Nanobody variants against a DUF4242 domain protein from Gulbenkiania

A tyrosine on the target sits where three parts of the nanobody meet: the first CDR loop and two positions of the second. Around it lie greasy helix residues, two arginines and two aspartates, so the site mixes oily packing with charge. The target is a DUF4242 domain-containing protein from Gulbenkiania, and the binder is a single-domain antibody (VHH). Structures and outcomes alike are computed, not measured: each change in binding reflects how a structure prediction model scores that variant's interface.

Target sequence: MPLTLYVYFKLDETEPALIGSLADLTVAMQEDLAGSATCTRQALLRRRDDALTWMEIYEGIVDAEQFRSVLAEARSRYGLDRFGLIRHEEWFQPL

Starting binder sequence: QVQLQESGGGLVQAGGSLRLSCAASGNIDSNDLRGWYRQAPGKEREFVAAITSDGKPVYADSVKGRFTISRDNAKNTVYLQMNSLKPEDTAVYYCASGPVKYWGQGTQVTVSS

Structure prediction before any mutation:
Amino acid sequence: MPLTLYVYFKLDETEPALIGSLADLTVAMQEDLAGSATCTRQALLRRRDDALTWMEIYEGIVDAEQFRSVLAEARSRYGLDRFGLIRHEEWFQPL
Amino acid sequence: QVQLQESGGGLVQAGGSLRLSCAASGNIDSNDLRGWYRQAPGKEREFVAAITSDGKPVYADSVKGRFTISRDNAKNTVYLQMNSLKPEDTAVYYCASGPVKYWGQGTQVTVSS
């Protein structure tokens, strides 16, 4: 059964250059992950009523432990662990 | 402590090219992401490009296809090749290491029509 991972966090800072680079770097990392076939769909979203709350979505995950490791390594390569974000992860499966 | 020094800015006509360099000194993290930001007069600083330690580039939409970022890890140097320059590219260009930690002093790029 394929798994879905939701990752959400709140931004503490509103500097546009850093927010813009965070978005571009996250999307680039997500495209890299899609090329490795460790997930089948990925997206980066912003909460409609709070522009400082973002969500990453990863679908079609077969091996949660493998994906968690791949994602952590990819975040490190793209500098995404340097933004000081507190990311909350929630795993879902089909009913 | 990392110090960053930009060079290669200047005045160029629209459609022209410039190559910026950013040399780093000090101890650099093996996973160090290097990047370029720019700030035009009266505007907020904006992201231009970044490159991972293993050479994967990331570009802002406004520069895709025109700018190329590269790195020479032996020289601790990152380059930004800027082609097909437009007046809207006029700005002070800053290099960065670990996108939220270290910044250079900036180099002026002026594109005249």

Numbering is sequential along each chain, not an antibody scheme. The tyrosine is target Tyr78. In the starting model, binder Leu33, Thr52 and Val58 touch it, binder Asp29 forms a salt bridge with target Arg82, and binder Lys56 forms one with target Asp32. CDR3 adds Pro99 and Val100 against target Phe83, while framework residues Tyr37, Glu44, Arg45 and Phe47 cover the target's Pro16 to Asp24 stretch. Each variant is compared with the baseline, meaning the best design so far.

1. The first variant carries Val58Glu in CDR2. Val58 lies against target Asp24, Leu25, Ala28 and Tyr78. With Val58Glu in the binder, the variant is predicted to be a much poorer binder than the baseline, which stays. The model finds no reliable placement, so no new contacts can be read. A likely reason is that glutamate puts negative charge into a mostly greasy spot beside Asp24, itself negative.

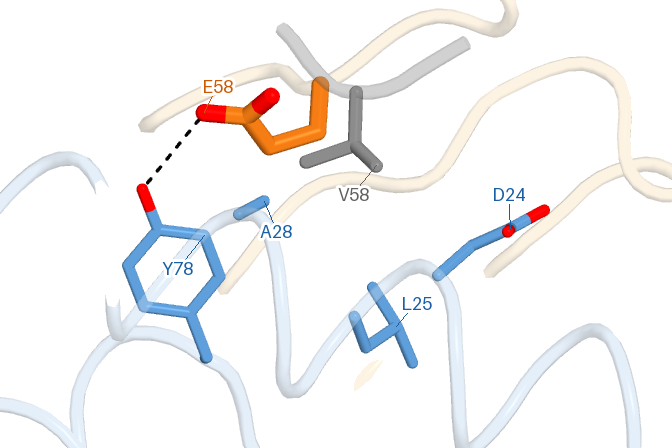
Val58Glu in close-up, with the old side chain gray, the new one orange and target residues Asp24, Leu25, Ala28 and Tyr78 blue. The close-ups each come from a single predicted structure, whose polar contacts are dashed; the text goes by what most predictions agree on, which may be fewer bonds.

2. This variant pairs Asn31Tyr in CDR1 with Val58Tyr in CDR2. Asn31 hydrogen-bonds to target Ser76; Val58 has the contacts described above. As for the pair, the binder is predicted to end up binding far worse, and the baseline stays. Again no trustworthy pose emerges. Both new side chains are much bulkier than the old ones, which may be the trouble, but the two changes cannot be separated.

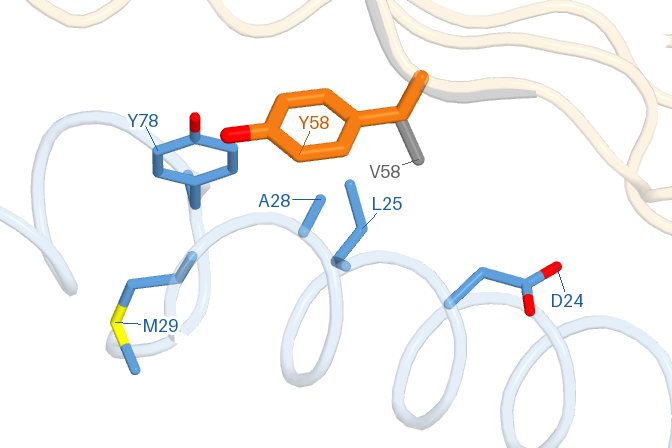
Val58Tyr laid onto the earlier design's pose, with target residues Asp24, Leu25, Ala28, Met29 and Tyr78.

3. Next comes Asp54Tyr in CDR2. Asp54 makes only slight contact with target Arg77. It is the Asp54Tyr variant whose binding is assessed here, and that binding is predicted to be far weaker than the baseline's, which is kept. The interface is not modelled with confidence. Losing a negative charge near an arginine may contribute, though so slight a contact does not explain so large a drop.

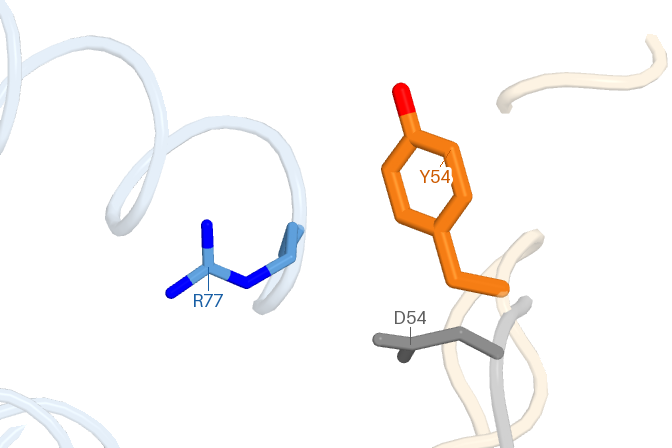
Asp54Tyr in close-up, with target residue Arg77.

4. Here the change is Tyr59Trp, at the end of CDR2, where Tyr59 just grazes target Asp24. Of the two, the baseline and the Tyr59Trp variant, the better predicted binder is neither; the baseline stays. Trp59 grazes Asp24 much as the tyrosine does. One large aromatic replaces another at the rim of the interface, which probably leaves little to gain or lose.

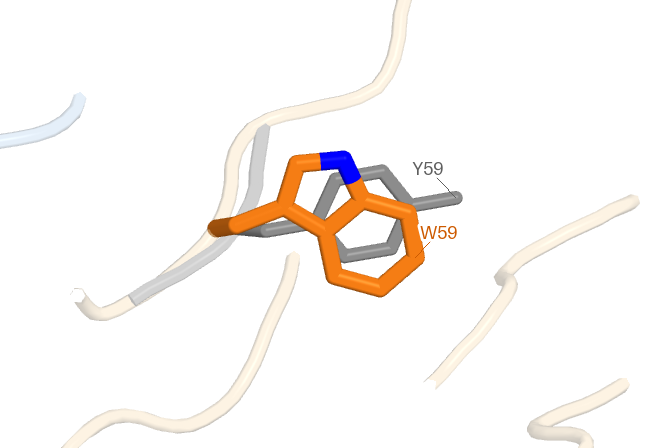
Tyr59Trp in close-up, with no target residue near enough to be drawn.

5. This variant has Thr52Asp in CDR2. Thr52 touches target Arg77 and Tyr78. Owing to Thr52Asp, the complex is predicted to weaken greatly, and the baseline is unchanged. No dependable pose is available. Charge alone would suggest that aspartate suits Arg77, so the contacts do not explain the result; perhaps a charged group is a poor neighbor for the tyrosine ring.

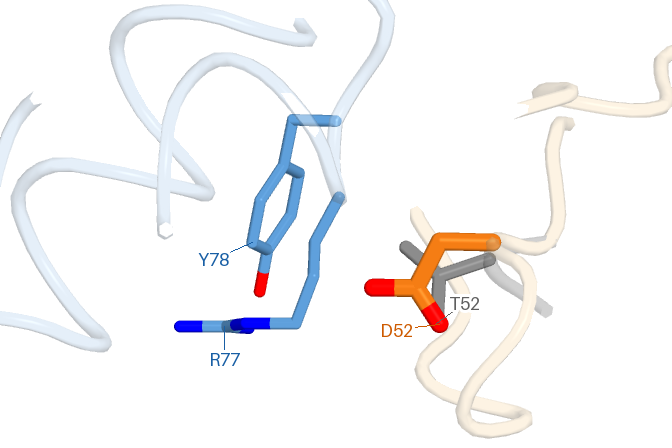
Thr52Asp laid onto the earlier design's pose, with target residues Arg77 and Tyr78.

6. The change is Ala50Leu, at the start of CDR2. Ala50 has only a marginal contact with target Leu25. Predicted affinity for the target after Ala50Leu: sharply reduced, so the baseline stays. The model does not commit to a binding arrangement. Leucine is greasy, like its neighbor, so the likelier problem is size, with too little room for the longer side chain.

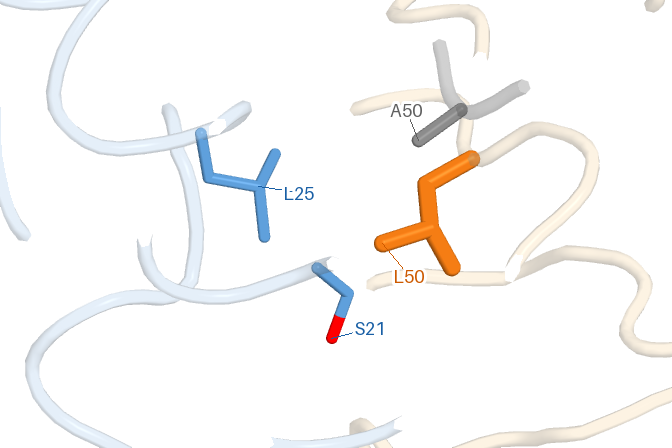
Ala50Leu in close-up, with target residues Ser21 and Leu25.

7. Two CDR2 changes come together, Thr52Val and Asp54Glu. Thr52 touches target Arg77 and Tyr78, and Asp54 brushes Arg77. With both in the binder, the variant is predicted to be a poorer binder than the baseline, which remains. Val52 keeps Tyr78 but loses Arg77, and Glu54 has no steady contact. Elsewhere, binder Asp32 gains a salt bridge with target Arg82, while Asn31 loses its hydrogen bond to Ser76, Leu33 loses Tyr78, and Lys56 is no longer crowded by the like charge of Arg77. The lost contacts plausibly outweigh the gain, but the pair hides which change matters.

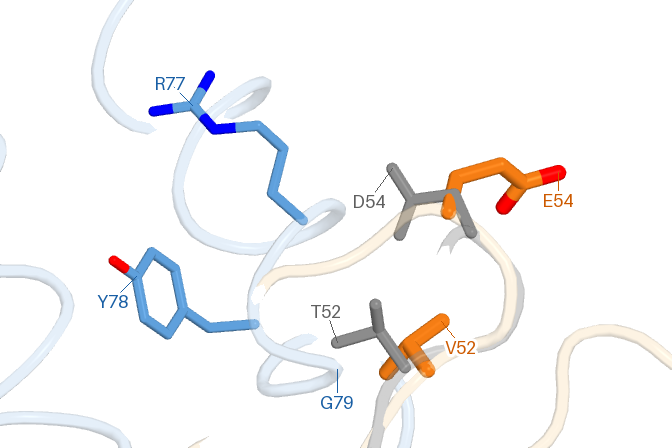
Thr52Val and Asp54Glu, with the old binder laid onto the new pose and target residues Arg77, Tyr78 and Gly79.

8. Thr52His in CDR2 is joined by Val100Ile in CDR3. Thr52 touches target Arg77 and Tyr78; Val100 touches Leu18 and Phe83. As for this pair, the binder is predicted to end up binding much worse, and the baseline stays. The new contacts cannot be read with any confidence. Both replacements are larger than the originals, a possible cause, but neither change is isolated.

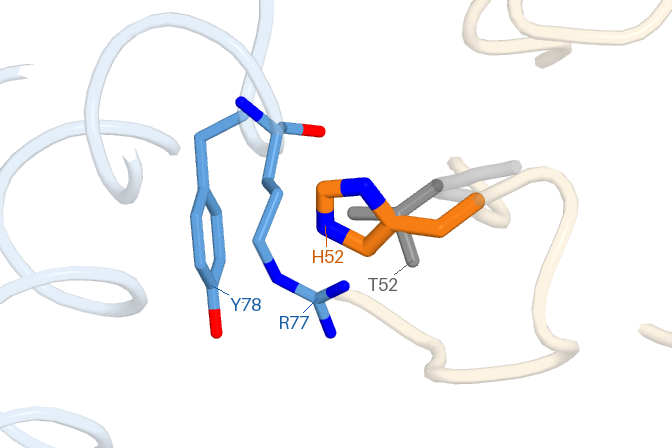
Thr52His in close-up, with target residues Arg77 and Tyr78.

9. This variant combines Asp29Glu in CDR1 with Tyr59Met in CDR2. Asp29 forms the salt bridge with target Arg82, and Tyr59 grazes Asp24. It is this double variant whose binding is assessed, and that binding is predicted to be stronger than the baseline's, so it becomes the new baseline. Glu29 keeps the salt bridge and Met59 still grazes Asp24. Binder Arg45 gains a backbone-to-backbone hydrogen bond with target Ala17, and Lys56 no longer sits close to the like-charged Arg77. Relief of that repulsion may help, though the credit cannot be divided between the changes.

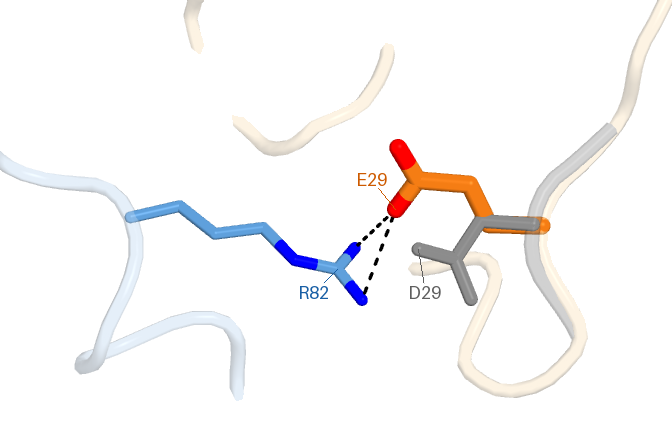
Asp29Glu in close-up, with target residue Arg82.

10. Ser53Gly and Met59Tyr, both in CDR2, are made together; the second restores the starting residue. Ser53 has no steady target contact, and Met59 grazes Asp24. Of the two, the baseline and this variant, the better predicted binder is the baseline, which stays. Gly53 also makes no steady contact, and Tyr59 loses the graze. These small differences do not really explain the loss, and the pair leaves its source open.

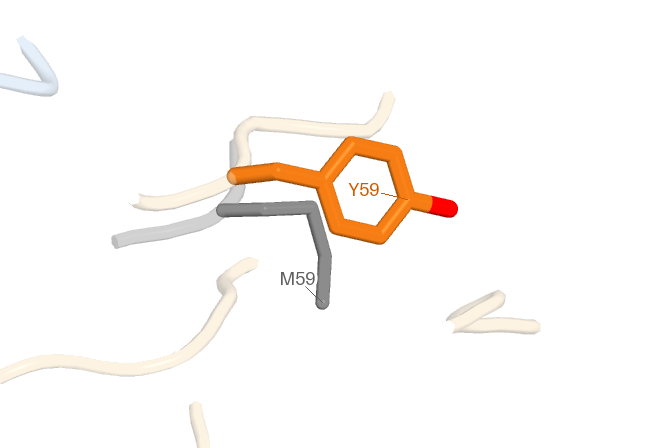
Met59Tyr in close-up, with no target residue near enough to be drawn.

11. Leu33Ile in CDR1 is paired with Val58Phe in CDR2. Leu33 touches target Leu25 and Tyr78; Val58 lies against Asp24, Leu25, Ala28 and Tyr78. Owing to the pair, the complex is predicted to weaken greatly, and the baseline holds. No pose is firm enough to interpret. Phenylalanine is greasy but much larger than valine, so crowding at position 58 is a reasonable guess, not an isolated effect.

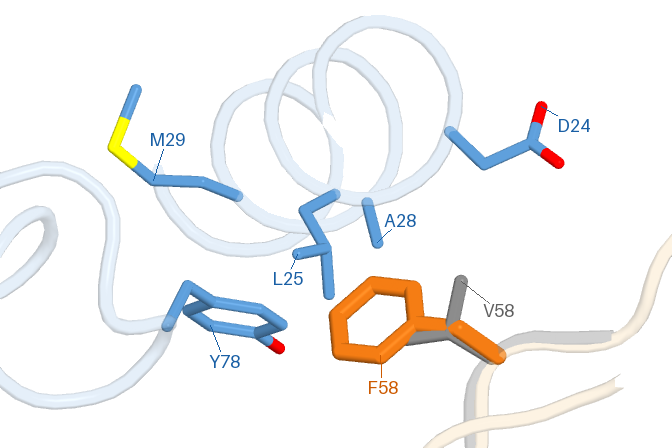
Val58Phe laid onto the earlier design's pose, with target residues Asp24, Leu25, Ala28, Met29 and Tyr78.

12. The single change is Arg34Met in CDR1. Arg34 has no steady contact with the target. Predicted affinity for the target after Arg34Met: reduced, so the baseline stays. Met34 makes no steady contact either, but nearby Asn31 loses its hydrogen bond to target Ser76. The effect therefore looks indirect, and the contacts do not show how it arises.

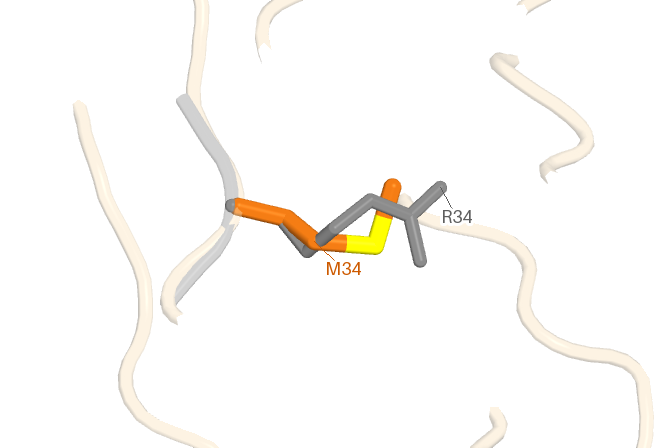
Arg34Met in close-up, with no target residue near enough to be drawn.

13. Leu33Val in CDR1 is tried alone. Leu33 touches target Leu25 and Tyr78. With Leu33Val in the binder, the variant is predicted to be a better binder than the baseline, and it becomes the new one. Val33 keeps Tyr78 and gives up Leu25. Around it, the Asn31 side chain gains a hydrogen bond to the backbone of target Ser76, Phe47 reaches Gly20, and Val100 touches Phe83. The smaller side chain may let its neighbors settle closer to the target.

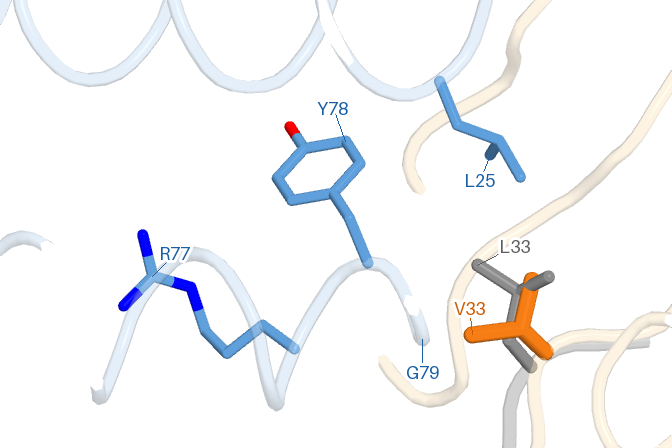
Leu33Val in close-up, with target residues Leu25, Arg77, Tyr78 and Gly79.

14. Glu29Asp in CDR1 comes with Pro99Gly in CDR3. Glu29 forms a salt bridge with target Arg82; Pro99 touches Gly79, Arg82 and Phe83. As for this pair, the binder is predicted to end up binding worse, and the baseline stays. Asp29 keeps the salt bridge and lies against Arg82, but Gly99 retains only a faint contact with Arg82. Asn31 loses its bond to the Ser76 backbone, and Val100 loses Phe83. Glycine has no side chain to fill the space, a likely factor, though the changes are not separated.

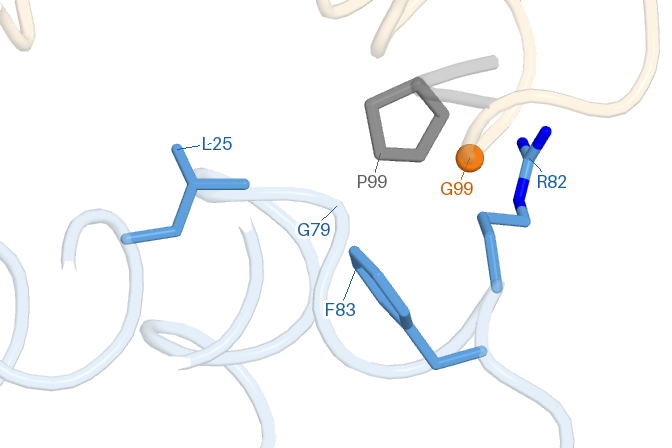
Pro99Gly in close-up, with target residues Leu25, Gly79, Arg82 and Phe83.

15. The change is Lys56Arg in CDR2. Lys56 forms a salt bridge with target Asp32. It is the Lys56Arg variant whose binding is assessed here, and that binding is predicted to be on par with the baseline's, which is kept. Arg56 preserves the salt bridge and also lies against target Arg77, a like charge. The added contact and the added repulsion may roughly cancel.

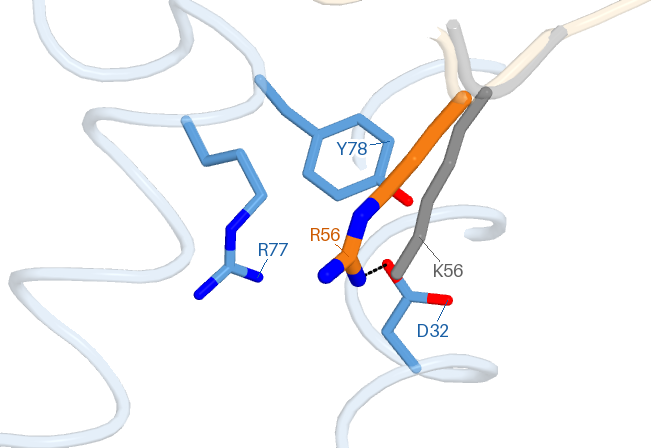
Lys56Arg in close-up, with target residues Asp32, Arg77 and Tyr78.

16. Thr52Ser and Lys56Tyr, both in CDR2, are made together. Thr52 touches target Tyr78, and Lys56 forms the salt bridge with Asp32. Of the two, the baseline and this variant, the better predicted binder is by far the baseline, which stays. The variant's interface cannot be modelled reliably. Tyrosine lacks the positive charge that pairs with Asp32, a probable part of the loss, but the serine change is not ruled out.

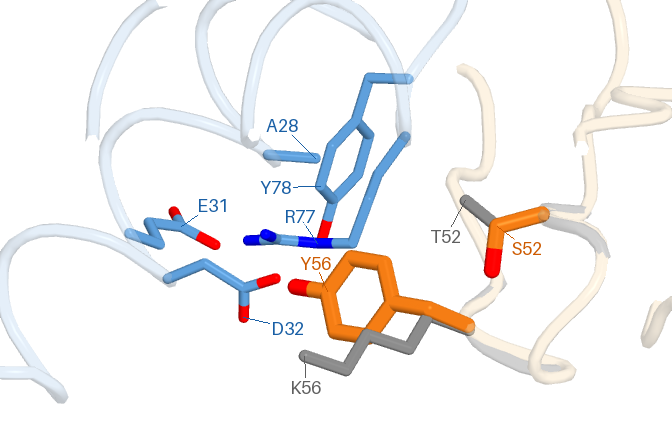
Lys56Tyr and Thr52Ser laid onto the earlier design's pose, with target residues Ala28, Glu31, Asp32, Arg77 and Tyr78.

17. Lys56Leu in CDR2 is combined with Pro99Gln in CDR3. Lys56 forms a salt bridge with target Asp32; Pro99 touches Gly79, Arg82 and Phe83. Owing to the pair, the complex is predicted to weaken, and the baseline stays. Leu56 lies against Arg77 without the salt bridge, while Gln99 keeps all three of the proline's contacts. Binder Asp54 gains a salt bridge with Arg77, but Val100 loses Phe83. The missing charge pair at Asp32 is a plausible reason, not an isolated one.

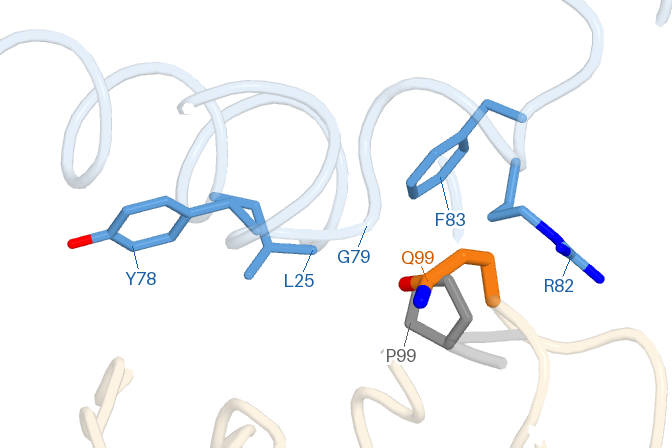
Pro99Gln in close-up, with target residues Leu25, Tyr78, Gly79, Arg82 and Phe83.

The best design overall is the Leu33Val variant, which also carries Asp29Glu and Tyr59Met. It is predicted to bind far better than the starting design.

Final binder sequence: QVQLQESGGGLVQAGGSLRLSCAASGNIESNDVRGWYRQAPGKEREFVAAITSDGKPVMADSVKGRFTISRDNAKNTVYLQMNSLKPEDTAVYYCASGPVKYWGQGTQVTVSS

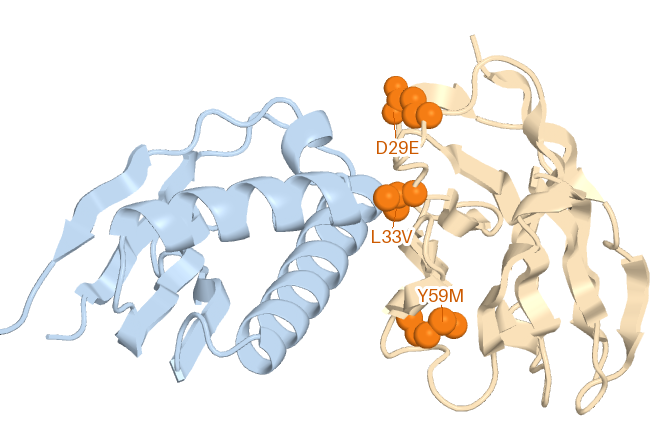
The whole final complex, with the target pale blue, the binder pale orange and the side chains that differ from the start shown as orange spheres.

What the predictions favor at this site is a compact, greasy center with matched charges around it. Facing Tyr78, valine does better than leucine at position 33. Position 58 favors valine against Leu25 and Ala28: glutamate alone is very costly, and tyrosine and phenylalanine appear only in pairs that fail badly. Position 50 favors small alanine over leucine. Threonine remains the best choice seen at position 52; aspartate alone is very costly, while valine, histidine and serine are all tried in losing pairs.

Among the charges, position 56 wants a positive side chain for Asp32, and lysine and arginine serve about equally. Position 29 wants an acid for Arg82; glutamate belongs to a winning pair and aspartate to a losing one, so a preference for the longer acid is only suggestive. Asp54, near Arg77, is best not replaced by tyrosine. A polar asparagine at position 31 can bond to Ser76, and Arg34 is worth keeping even though it makes no steady contact itself.

In CDR3, proline at 99 and valine at 100 cover Phe83, and their replacements lose only in combinations, so those preferences are less certain. Position 59, at the rim, is more forgiving. The framework contacts from Tyr37, Glu44, Arg45 and Phe47 persist in the final model, but none of these residues is varied, so their importance is untested. Above all, the predictions advise against bulk or negative charge in the center, and against giving up the positive charge that meets Asp32.